Side-chain substitutions in a nanobody against dTMP kinase

The target is dTMP kinase from Acetobacteraceae: MTKGLFVTLEGSEGVGKSTQLRLLQSALASLGHDVLTTREPGGSPGAEDLRQLLLFGKNPLSLRSEILTHFAARADHLDNMITPALARGQIVVCDRFTDSTMAYQGYGRAEGDPDVLDLIARLQNQLGQDPDVTFLLEAPRNVARLRLAARGAPVDRYEQSDE

The starting binder is a nanobody, numbered sequentially along its chain: QVQLVESGGGLVQAGASLRLSCAASGSIDDDYIVGIGWYRQAPGKQRELVAAIVVILGLTNYADSVKGRFTISRDRAKNMVYLQMNSLKPEDTAVYYCNFLFIYDYEEENSWGQGTQVTVSS

In silico complex, binder last:
């Protein structure tokens, strides 16, 4: 049985990731591959509950707690959705993964504190499943803002951006 | 504009080999290529994928009917794509098309050649 491939997409919110995800999925299907799309935080039912807490929770979390919660969701997502799909030979395309946690919590909230970056790296090592390929998507900020507004998506605590 | 020209088709007997070539010219930016494929269409049938290179992922894929007999390859420096076809069968008779699949900005773009006929007699 051919093992699947784990692909992640990274980039700022509103850079057209959902459009690029759909185009990538269509293109890979036309080339004969079975593709599962997902996103983080979320994907599996347990991870979706944790997503609600992380993005829309009423009370702030400490930085350490926030990082650990992201990794709890990531573990559930891997165990219940991603790893089984890869075992079936599917290509999994996941919108955000540990690189997002490094960017937002590590370099963002922690301002690059080496101890926090090390915590994230050690947590990722414990998961044992790295992406095989990561695509970084970039777009001008003005274009990204217009597309987000057109979709009507709820604003979460992580969509703040510094221009 | 990307232009694709297939060549190498012809009439052959069952069991023979052919090598199809696809010459790509024009404004080609490898950073935007998702995949490169060979498709075929027999009379009265729908066009089907024969072999593909998923450039962005480094994968190759073959239709079950051609696995072990056909090999897709690319010479990036020459902008050439090849399909080596061994142990040809009458069922392989079709027009063969080369395809480049691009994604840039917000659009998918397919480039197709005009095709080359392969006829395999029994």
């Amino acid at each position: 049985m051919t093992k699947g491939l784990f692909v992640t997409l990274e980039g700022s919110e509103g850079v057209g990731k959902s459009t690029q995800l759909r185009l990538l999925q269509s293109a890979l299907a036309s080339l004969g591959h079975d593709v599962l799309t997902t996103r983080e935080p979320g994907g599996s039912p347990g991870a979706e509950d944790l997503r609600q807490l992380l993005l829309f929770g009423k009370n702030p979390l400490s930085l350490r707690s926030e990082i650990l919660t992201h990794f709890a969701a990531r573990a559930d997502h891997l165990d219940n959705m991603i790893t089984p799909a890869l075992a079936r030979g599917q290509i999994v395309v996941c919108d955000r993964f540990t690189d997002s946690t490094m960017a937002y919590q590590g370099y963002g909230r922690a301002e690059g504190d080496p101890d926090v970056l090390d915590l994230i790296a050690r947590l990722q090592n414990q998961l044992g499943q790295d992406p095989d390929v990561t695509f970084l998507l970039e777009a001008p900020r003005n274009v990204a803002r217009l597309r987000l507004a057109a979709r009507g998506a709820p604003v979460d605590r992580y969509e703040q951006s510094d221009e | 504009q990307v232009q694709l020209v297939e060549s190498g088709g012809g009439l052959v007997q069952a069991g023979a080999s052919l090598r199809l070539s696809c010459a790509a010219s024009g404004s080609i930016d490898d950073d935007y290529i998702v995949g490169i494929g060979w498709y075929r269409q027999a009379p009265g049938k729908q066009r089907e994928l024969v072999a593909a290179i998923v450039v962005i992922l480094g994968l190759t894929n073959y239709a079950d009917s051609v696995k072990g007999r056909f090999t897709i390859s690319r010479d990036r420096a020459k902008n050439m794509v090849y399909l080596q076809m061994n142990s040809l069968k009458p069922e392989d008779t079709a027009v063969y098309y080369c395809n480049f699949l691009f994604i840039y900005d917000y659009e998918e773009e397919n480039s197709w050649g005009q095709g080359t006929q392969v006829t395999v007699s029994s």

All structures and binding outcomes described here come from computation, and none has been measured.

The first round tries G35N/L101R, and the pair is predicted to bind far worse than the starting design. In the starting binder, Leu101 of CDR3 rests against Ala27 and Leu31 on a target helix, while Gly35 of CDR1 just grazes the same Leu31. The variant has no reliable modelled position on the target. A charge on this nonpolar patch could be costly, as could a side chain where glycine had none, and the two effects cannot be separated. The starting design is kept.

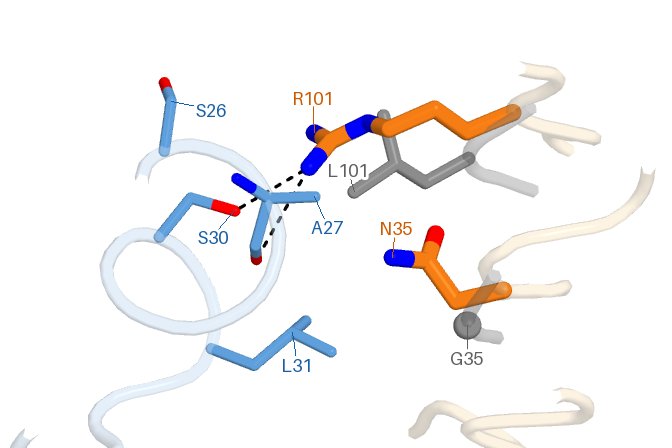
G35N/L101R beside target Ser26, Ala27, Ser30 and Leu31, with old side chains in gray, new ones in orange and target residues in blue. Throughout, dashed lines are the polar contacts of just the one model drawn; some don't hold up in repeat predictions, and the text doesn't count them.

Round 2 makes the CDR2 substitution L57I, which is predicted to bind worse. The binder's Leu57 nestles among target Leu5, Val133 and Phe135, on strands, and Leu28, on the helix. With isoleucine, the placement of the binder becomes uncertain. Isoleucine is just as hydrophobic but branches closer to the backbone, so the site probably selects for shape as well. Leu57 stays.

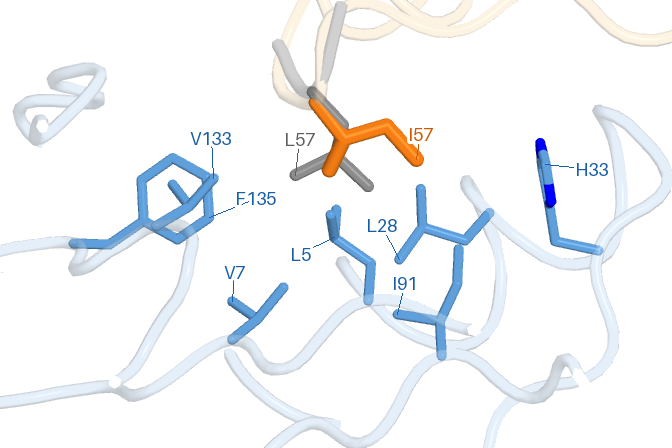
L57I among target Leu5, Val7, Leu28, Val133 and Phe135.

For N61D/I103F, in round 3, the prediction is far worse binding. The binder's Asn61, in CDR2, hydrogen-bonds to the backbone of target Leu31 and Gly32 and touches His33, while Ile103, in CDR3, lies against target Leu23. No dependable arrangement emerges for the variant. Aspartate lacks the amide hydrogen-bond donor of asparagine, and phenylalanine is bulkier than isoleucine, so either might be responsible. Neither is kept.

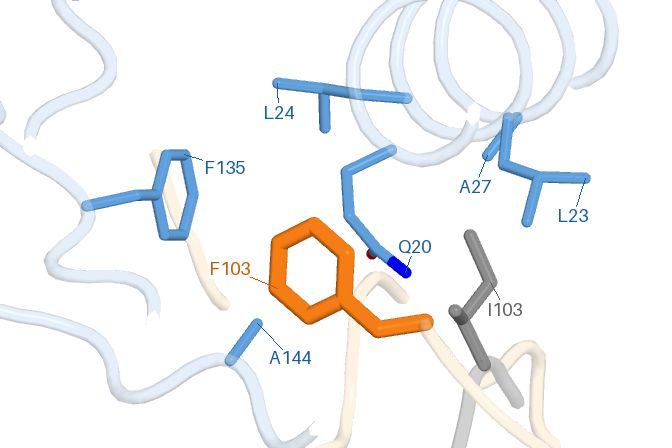
I103F near target Gln20, Leu23, Leu24 and Ala27.

Round 4 tests L57E, and this variant is predicted to bind far worse. The original leucine's partners on the target, Leu5, Leu28, Val133 and Phe135, are all hydrophobic, and with glutamate the complex cannot be modelled with confidence. Burying a carboxylate means stripping away its water with little in return, which may explain why the loss exceeds that with isoleucine. The substitution is dropped.

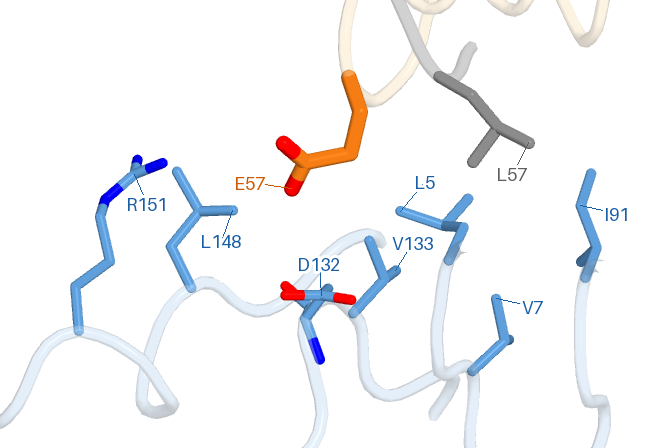
L57E with target Leu5, Val7, Ile91 and Val133.

A52Y/E107V follows in round 5 and is predicted to bind far worse. The binder's Ala52, in CDR2, sets its methyl group against target Leu31, whereas Glu107, in CDR3, only brushes target Leu23. The variant's contacts are too uncertain to read. Crowding by the large tyrosine ring is plausible, although the valine may also contribute. The starting design remains the best design so far.

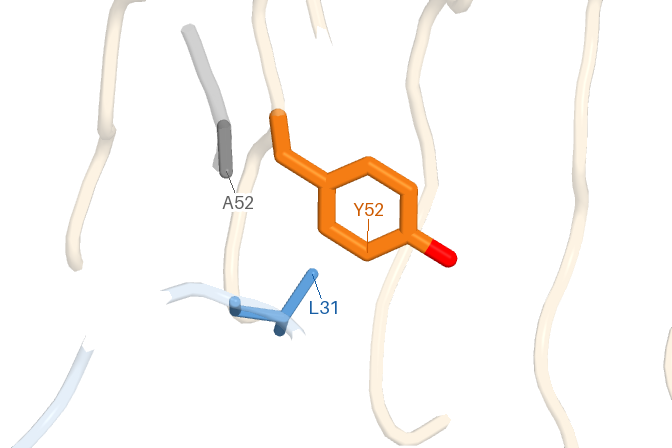
A52Y next to target Leu31.

Round 6 combines L57I/E107D, with far worse predicted binding. The substitutions alter the leucine in the target's hydrophobic cluster and shorten the glutamate beside target Leu23, and the binder finds no settled position. Because L57I alone costs less, Asp107 seems to add to the loss, though the faint original contact does not explain why. Both are discarded.

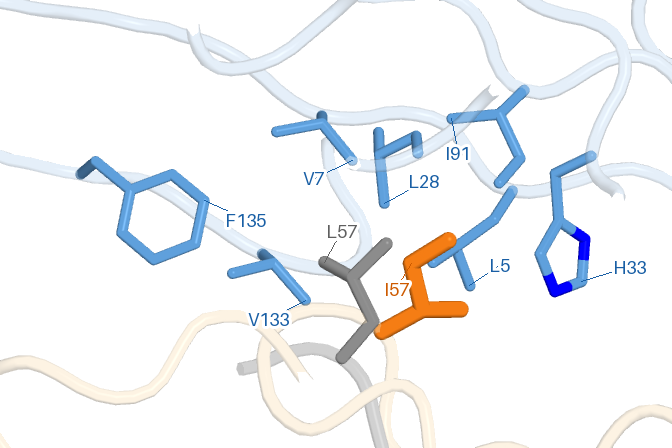
L57I, laid onto the earlier design's pose, with target Leu5, Leu28, Val133 and Phe135.

In round 7, A52I on its own is predicted to bind far worse. Alanine already reaches target Leu31, and with isoleucine no trustworthy complex is obtained. The new side chain is nonpolar like its intended neighbourhood, so the likely problem is lack of room, which would also fit the earlier result with tyrosine. Ala52 is retained.

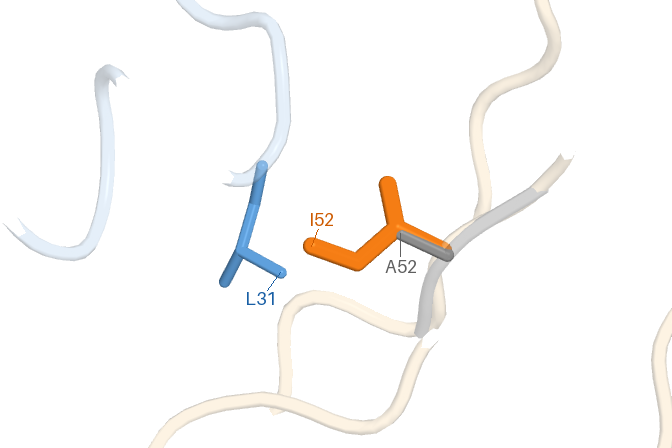
A52I, laid onto the earlier design's pose, beside target Leu31.

Round 8 introduces G35R/I103L, a pair predicted to bind far worse. The binder's Gly35 lies at the edge of target Leu31 and its Ile103 meets target Leu23, but where the variant sits is unclear. Arginine adds bulk and charge, and leucine shifts the branch point of a contacting side chain. Both variants that replace Gly35 fare badly, yet each carries a second substitution, so a need for glycine is unproven. Neither change goes forward.

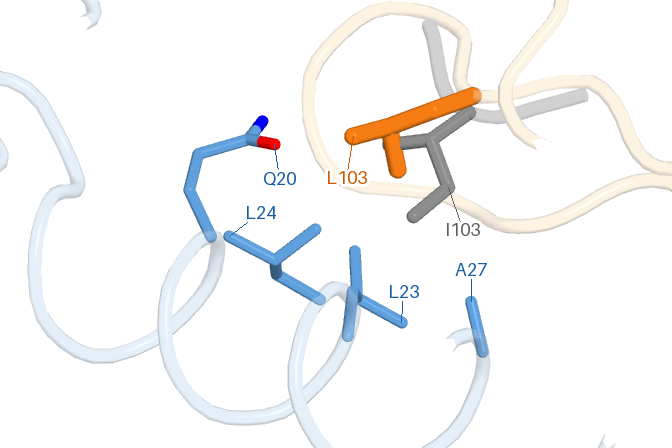
I103L, laid onto the earlier design's pose, with target Gln20, Leu23, Leu24 and Ala27.

With L57P, in round 9, the nanobody is predicted to bind worse, and its position is again in doubt. Proline is too short to reproduce leucine's reach toward target Leu5, Leu28, Val133 and Phe135, and it constrains the loop backbone. Taken with isoleucine and glutamate, this suggests that the site needs both the shape and the nonpolar character of leucine. Leu57 is left in place.

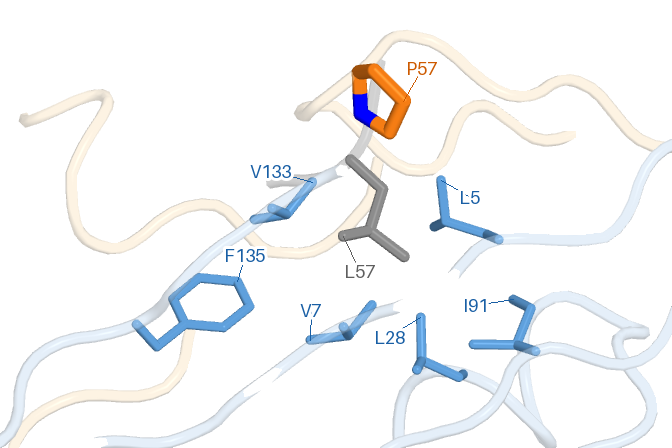
L57P among target Leu5, Val7, Leu28, Val133 and Phe135.

Round 10 makes I103E, for which predicted binding is far worse. The isoleucine covers part of target Leu23, and the glutamate variant yields no convincing complex. A charged group is probably a poor partner for that leucine. Since the variants with phenylalanine and leucine here also lose ground, albeit alongside other substitutions, shape may matter too. The starting design still stands.

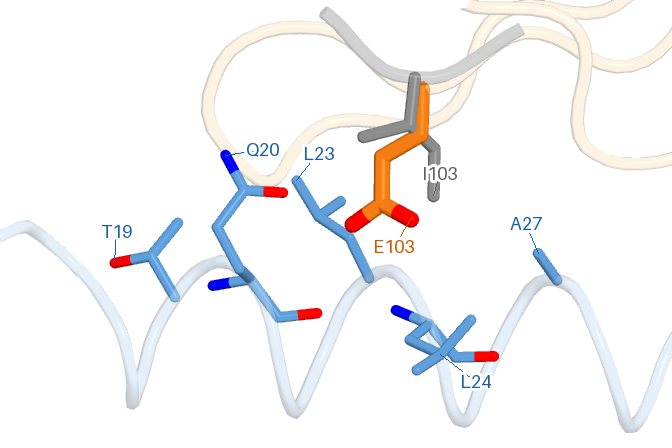
I103E, laid onto the earlier design's pose, near target Gln20, Leu23, Leu24 and Ala27.

E108I, the CDR3 substitution of round 11, is predicted to bind better. The binder's Glu108 only skims target Leu23, Ser26 and Ala27, whereas Ile108 fits closely against these same helix residues. Elsewhere, the binder's Leu57 picks up a contact with target Ile91. The gain probably comes from replacing a loosely placed charge with a side chain that can bury this largely nonpolar surface. This variant becomes the best design so far.

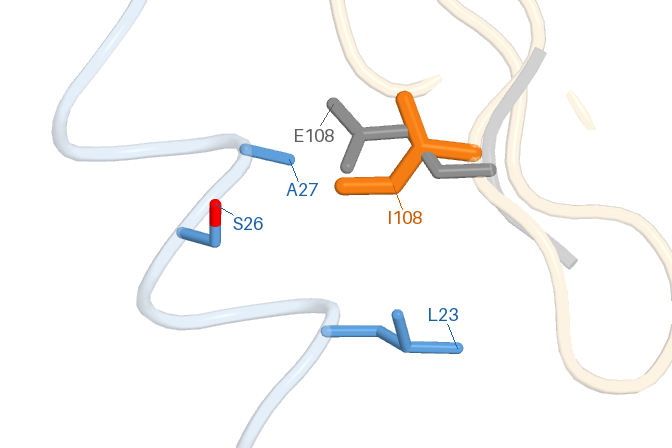
E108I against target Leu23, Ser26 and Ala27.

Round 12 adds I36V/Y106D, and the result is predicted to bind better still. Position 36, in CDR1, has no lasting contact with the target as either residue. In the E108I design, Tyr106 of CDR3 hydrogen-bonds to the backbone of target Val15 and lies against Gly16, Thr19 and Gln20; Asp106 merely brushes Thr19 and Leu23. The binder's Leu57 also loses target Ile91. These reduced contacts do not explain the gain, and neither substitution can be credited alone. Both are carried forward.

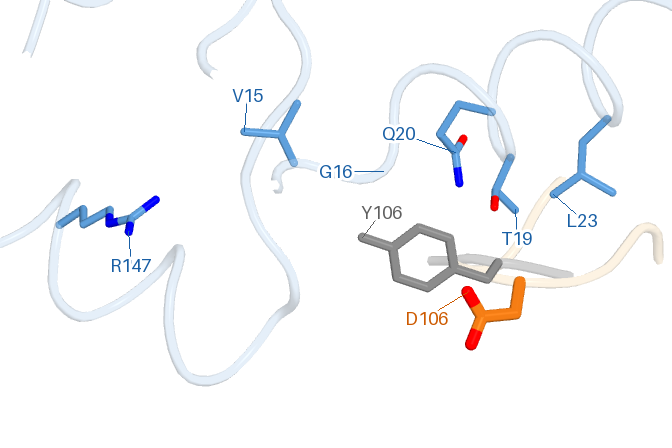
Y106D with target Val15, Gly16, Thr19, Gln20 and Leu23.

Round 13 tries D105L in CDR3, which is predicted to bind worse than the best design so far. Neither aspartate nor leucine holds a steady contact with the target, and although the binder's Val54 gains a contact with target His33, that cannot account for a loss. One possibility is that aspartate helps shape the loop, while leucine leaves hydrophobic surface exposed to water. Asp105 is kept.

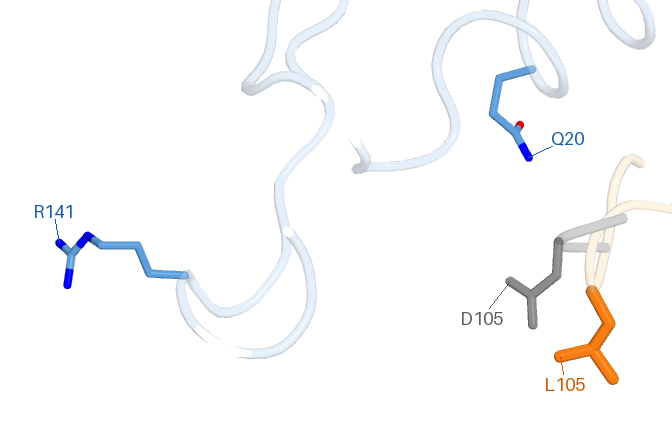
D105L near target Gln20 and Arg141.

The prediction for I33L/E107R, in round 14, is better binding. Position 33 of the binder, in CDR1, makes no persistent target contact before or after, and Arg107 touches target Leu23 as lightly as Glu107 did. The differences appear nearby: the binder's Ile103 now also meets target Leu24, and the backbone of its Tyr104 hydrogen-bonds to target Gln20. Reversing one charge in an acidic CDR3 may let the loop settle against the helix, but Leu33 could equally act indirectly. Both substitutions join the best design so far.

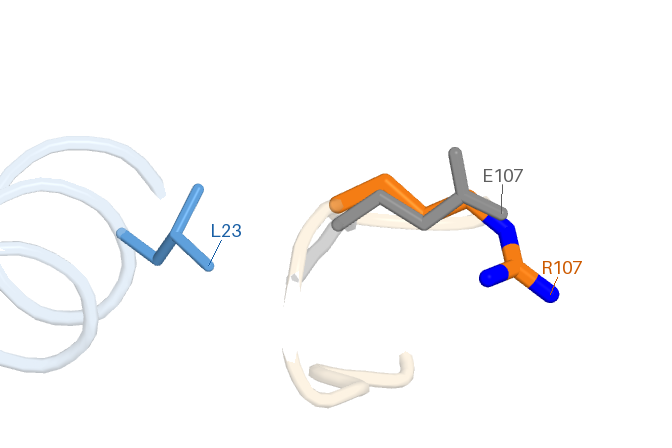
E107R beside target Leu23.

Round 15 tests A52V/Y104N, and the pair is predicted to bind far worse. The binder's Val52 still contacts target Leu31, but Val54 loses target Leu28 and Leu59 loses target Ile91, as though the extra bulk nudges CDR2 away. Meanwhile, Asn104 only grazes target Gln20 and Leu23, without the backbone hydrogen bond that Tyr104 made. Crowding at position 52 would agree with the isoleucine and tyrosine results, although either substitution may contribute. Neither is adopted.

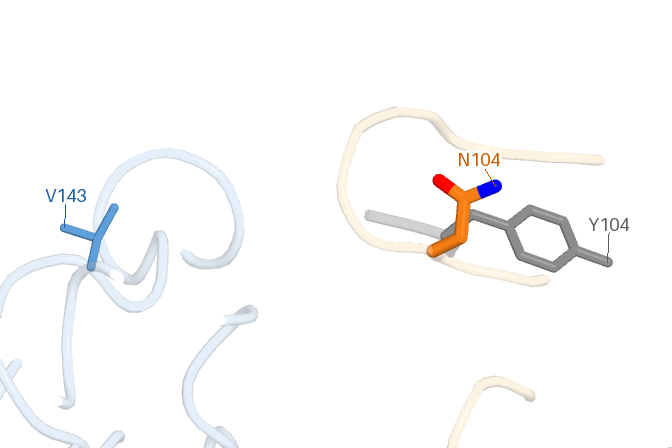
Y104N, shown with target Val143.

The best design overall is that of round 14, carrying I33L/I36V/Y106D/E107R/E108I. It is predicted to bind far better than the start, and its interface is modelled with confidence.

Its sequence is: QVQLVESGGGLVQAGASLRLSCAASGSIDDDYLVGVGWYRQAPGKQRELVAAIVVILGLTNYADSVKGRFTISRDRAKNMVYLQMNSLKPEDTAVYYCNFLFIYDDRIENSWGQGTQVTVSS

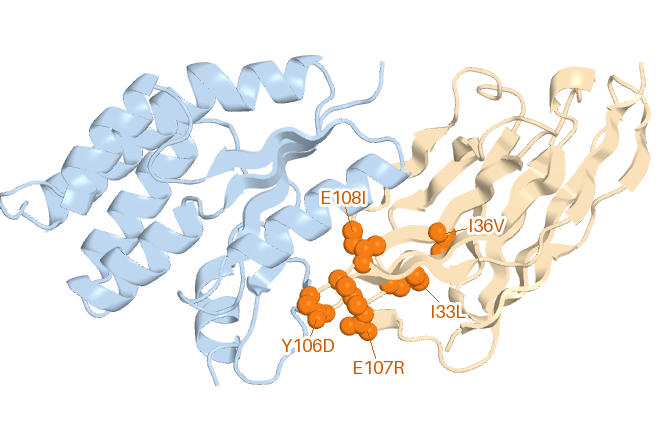
The whole final complex, with the target in pale blue, the binder in pale orange and the side chains that differ from the start as orange spheres.

For this target, the predictions favor a closely fitted, mostly hydrophobic interface. In CDR2, they favor leucine at position 57, among target Leu5, Val7, Leu28, Val133 and Phe135, and a side chain as small as alanine at position 52, against target Leu31. The binder's Leu49, Val54, Ile56 and Leu59 add nonpolar contacts, though they were never varied. In CDR3, Leu101, Ile103 and Ile108 cover the target helix from Leu23 to Leu31, with isoleucine at 108 the only gain traced to a single substitution. Hydrogen bonds flank these contacts: the binder's Tyr39 reaches the backbone of target Ser30, its Asn61 reaches that of Leu31 and Gly32, and the backbones of its Tyr104 and Asp105 engage target Gln20. Charged residues are accommodated at binder positions 105 to 107, whose side chains make little contact. The predictions argue against charge at 57 or 103, reshaping the side chain at 57, extra bulk at 52 and leucine at 105, and, less certainly, against replacing Gly35, Asn61, Leu101 or Tyr104.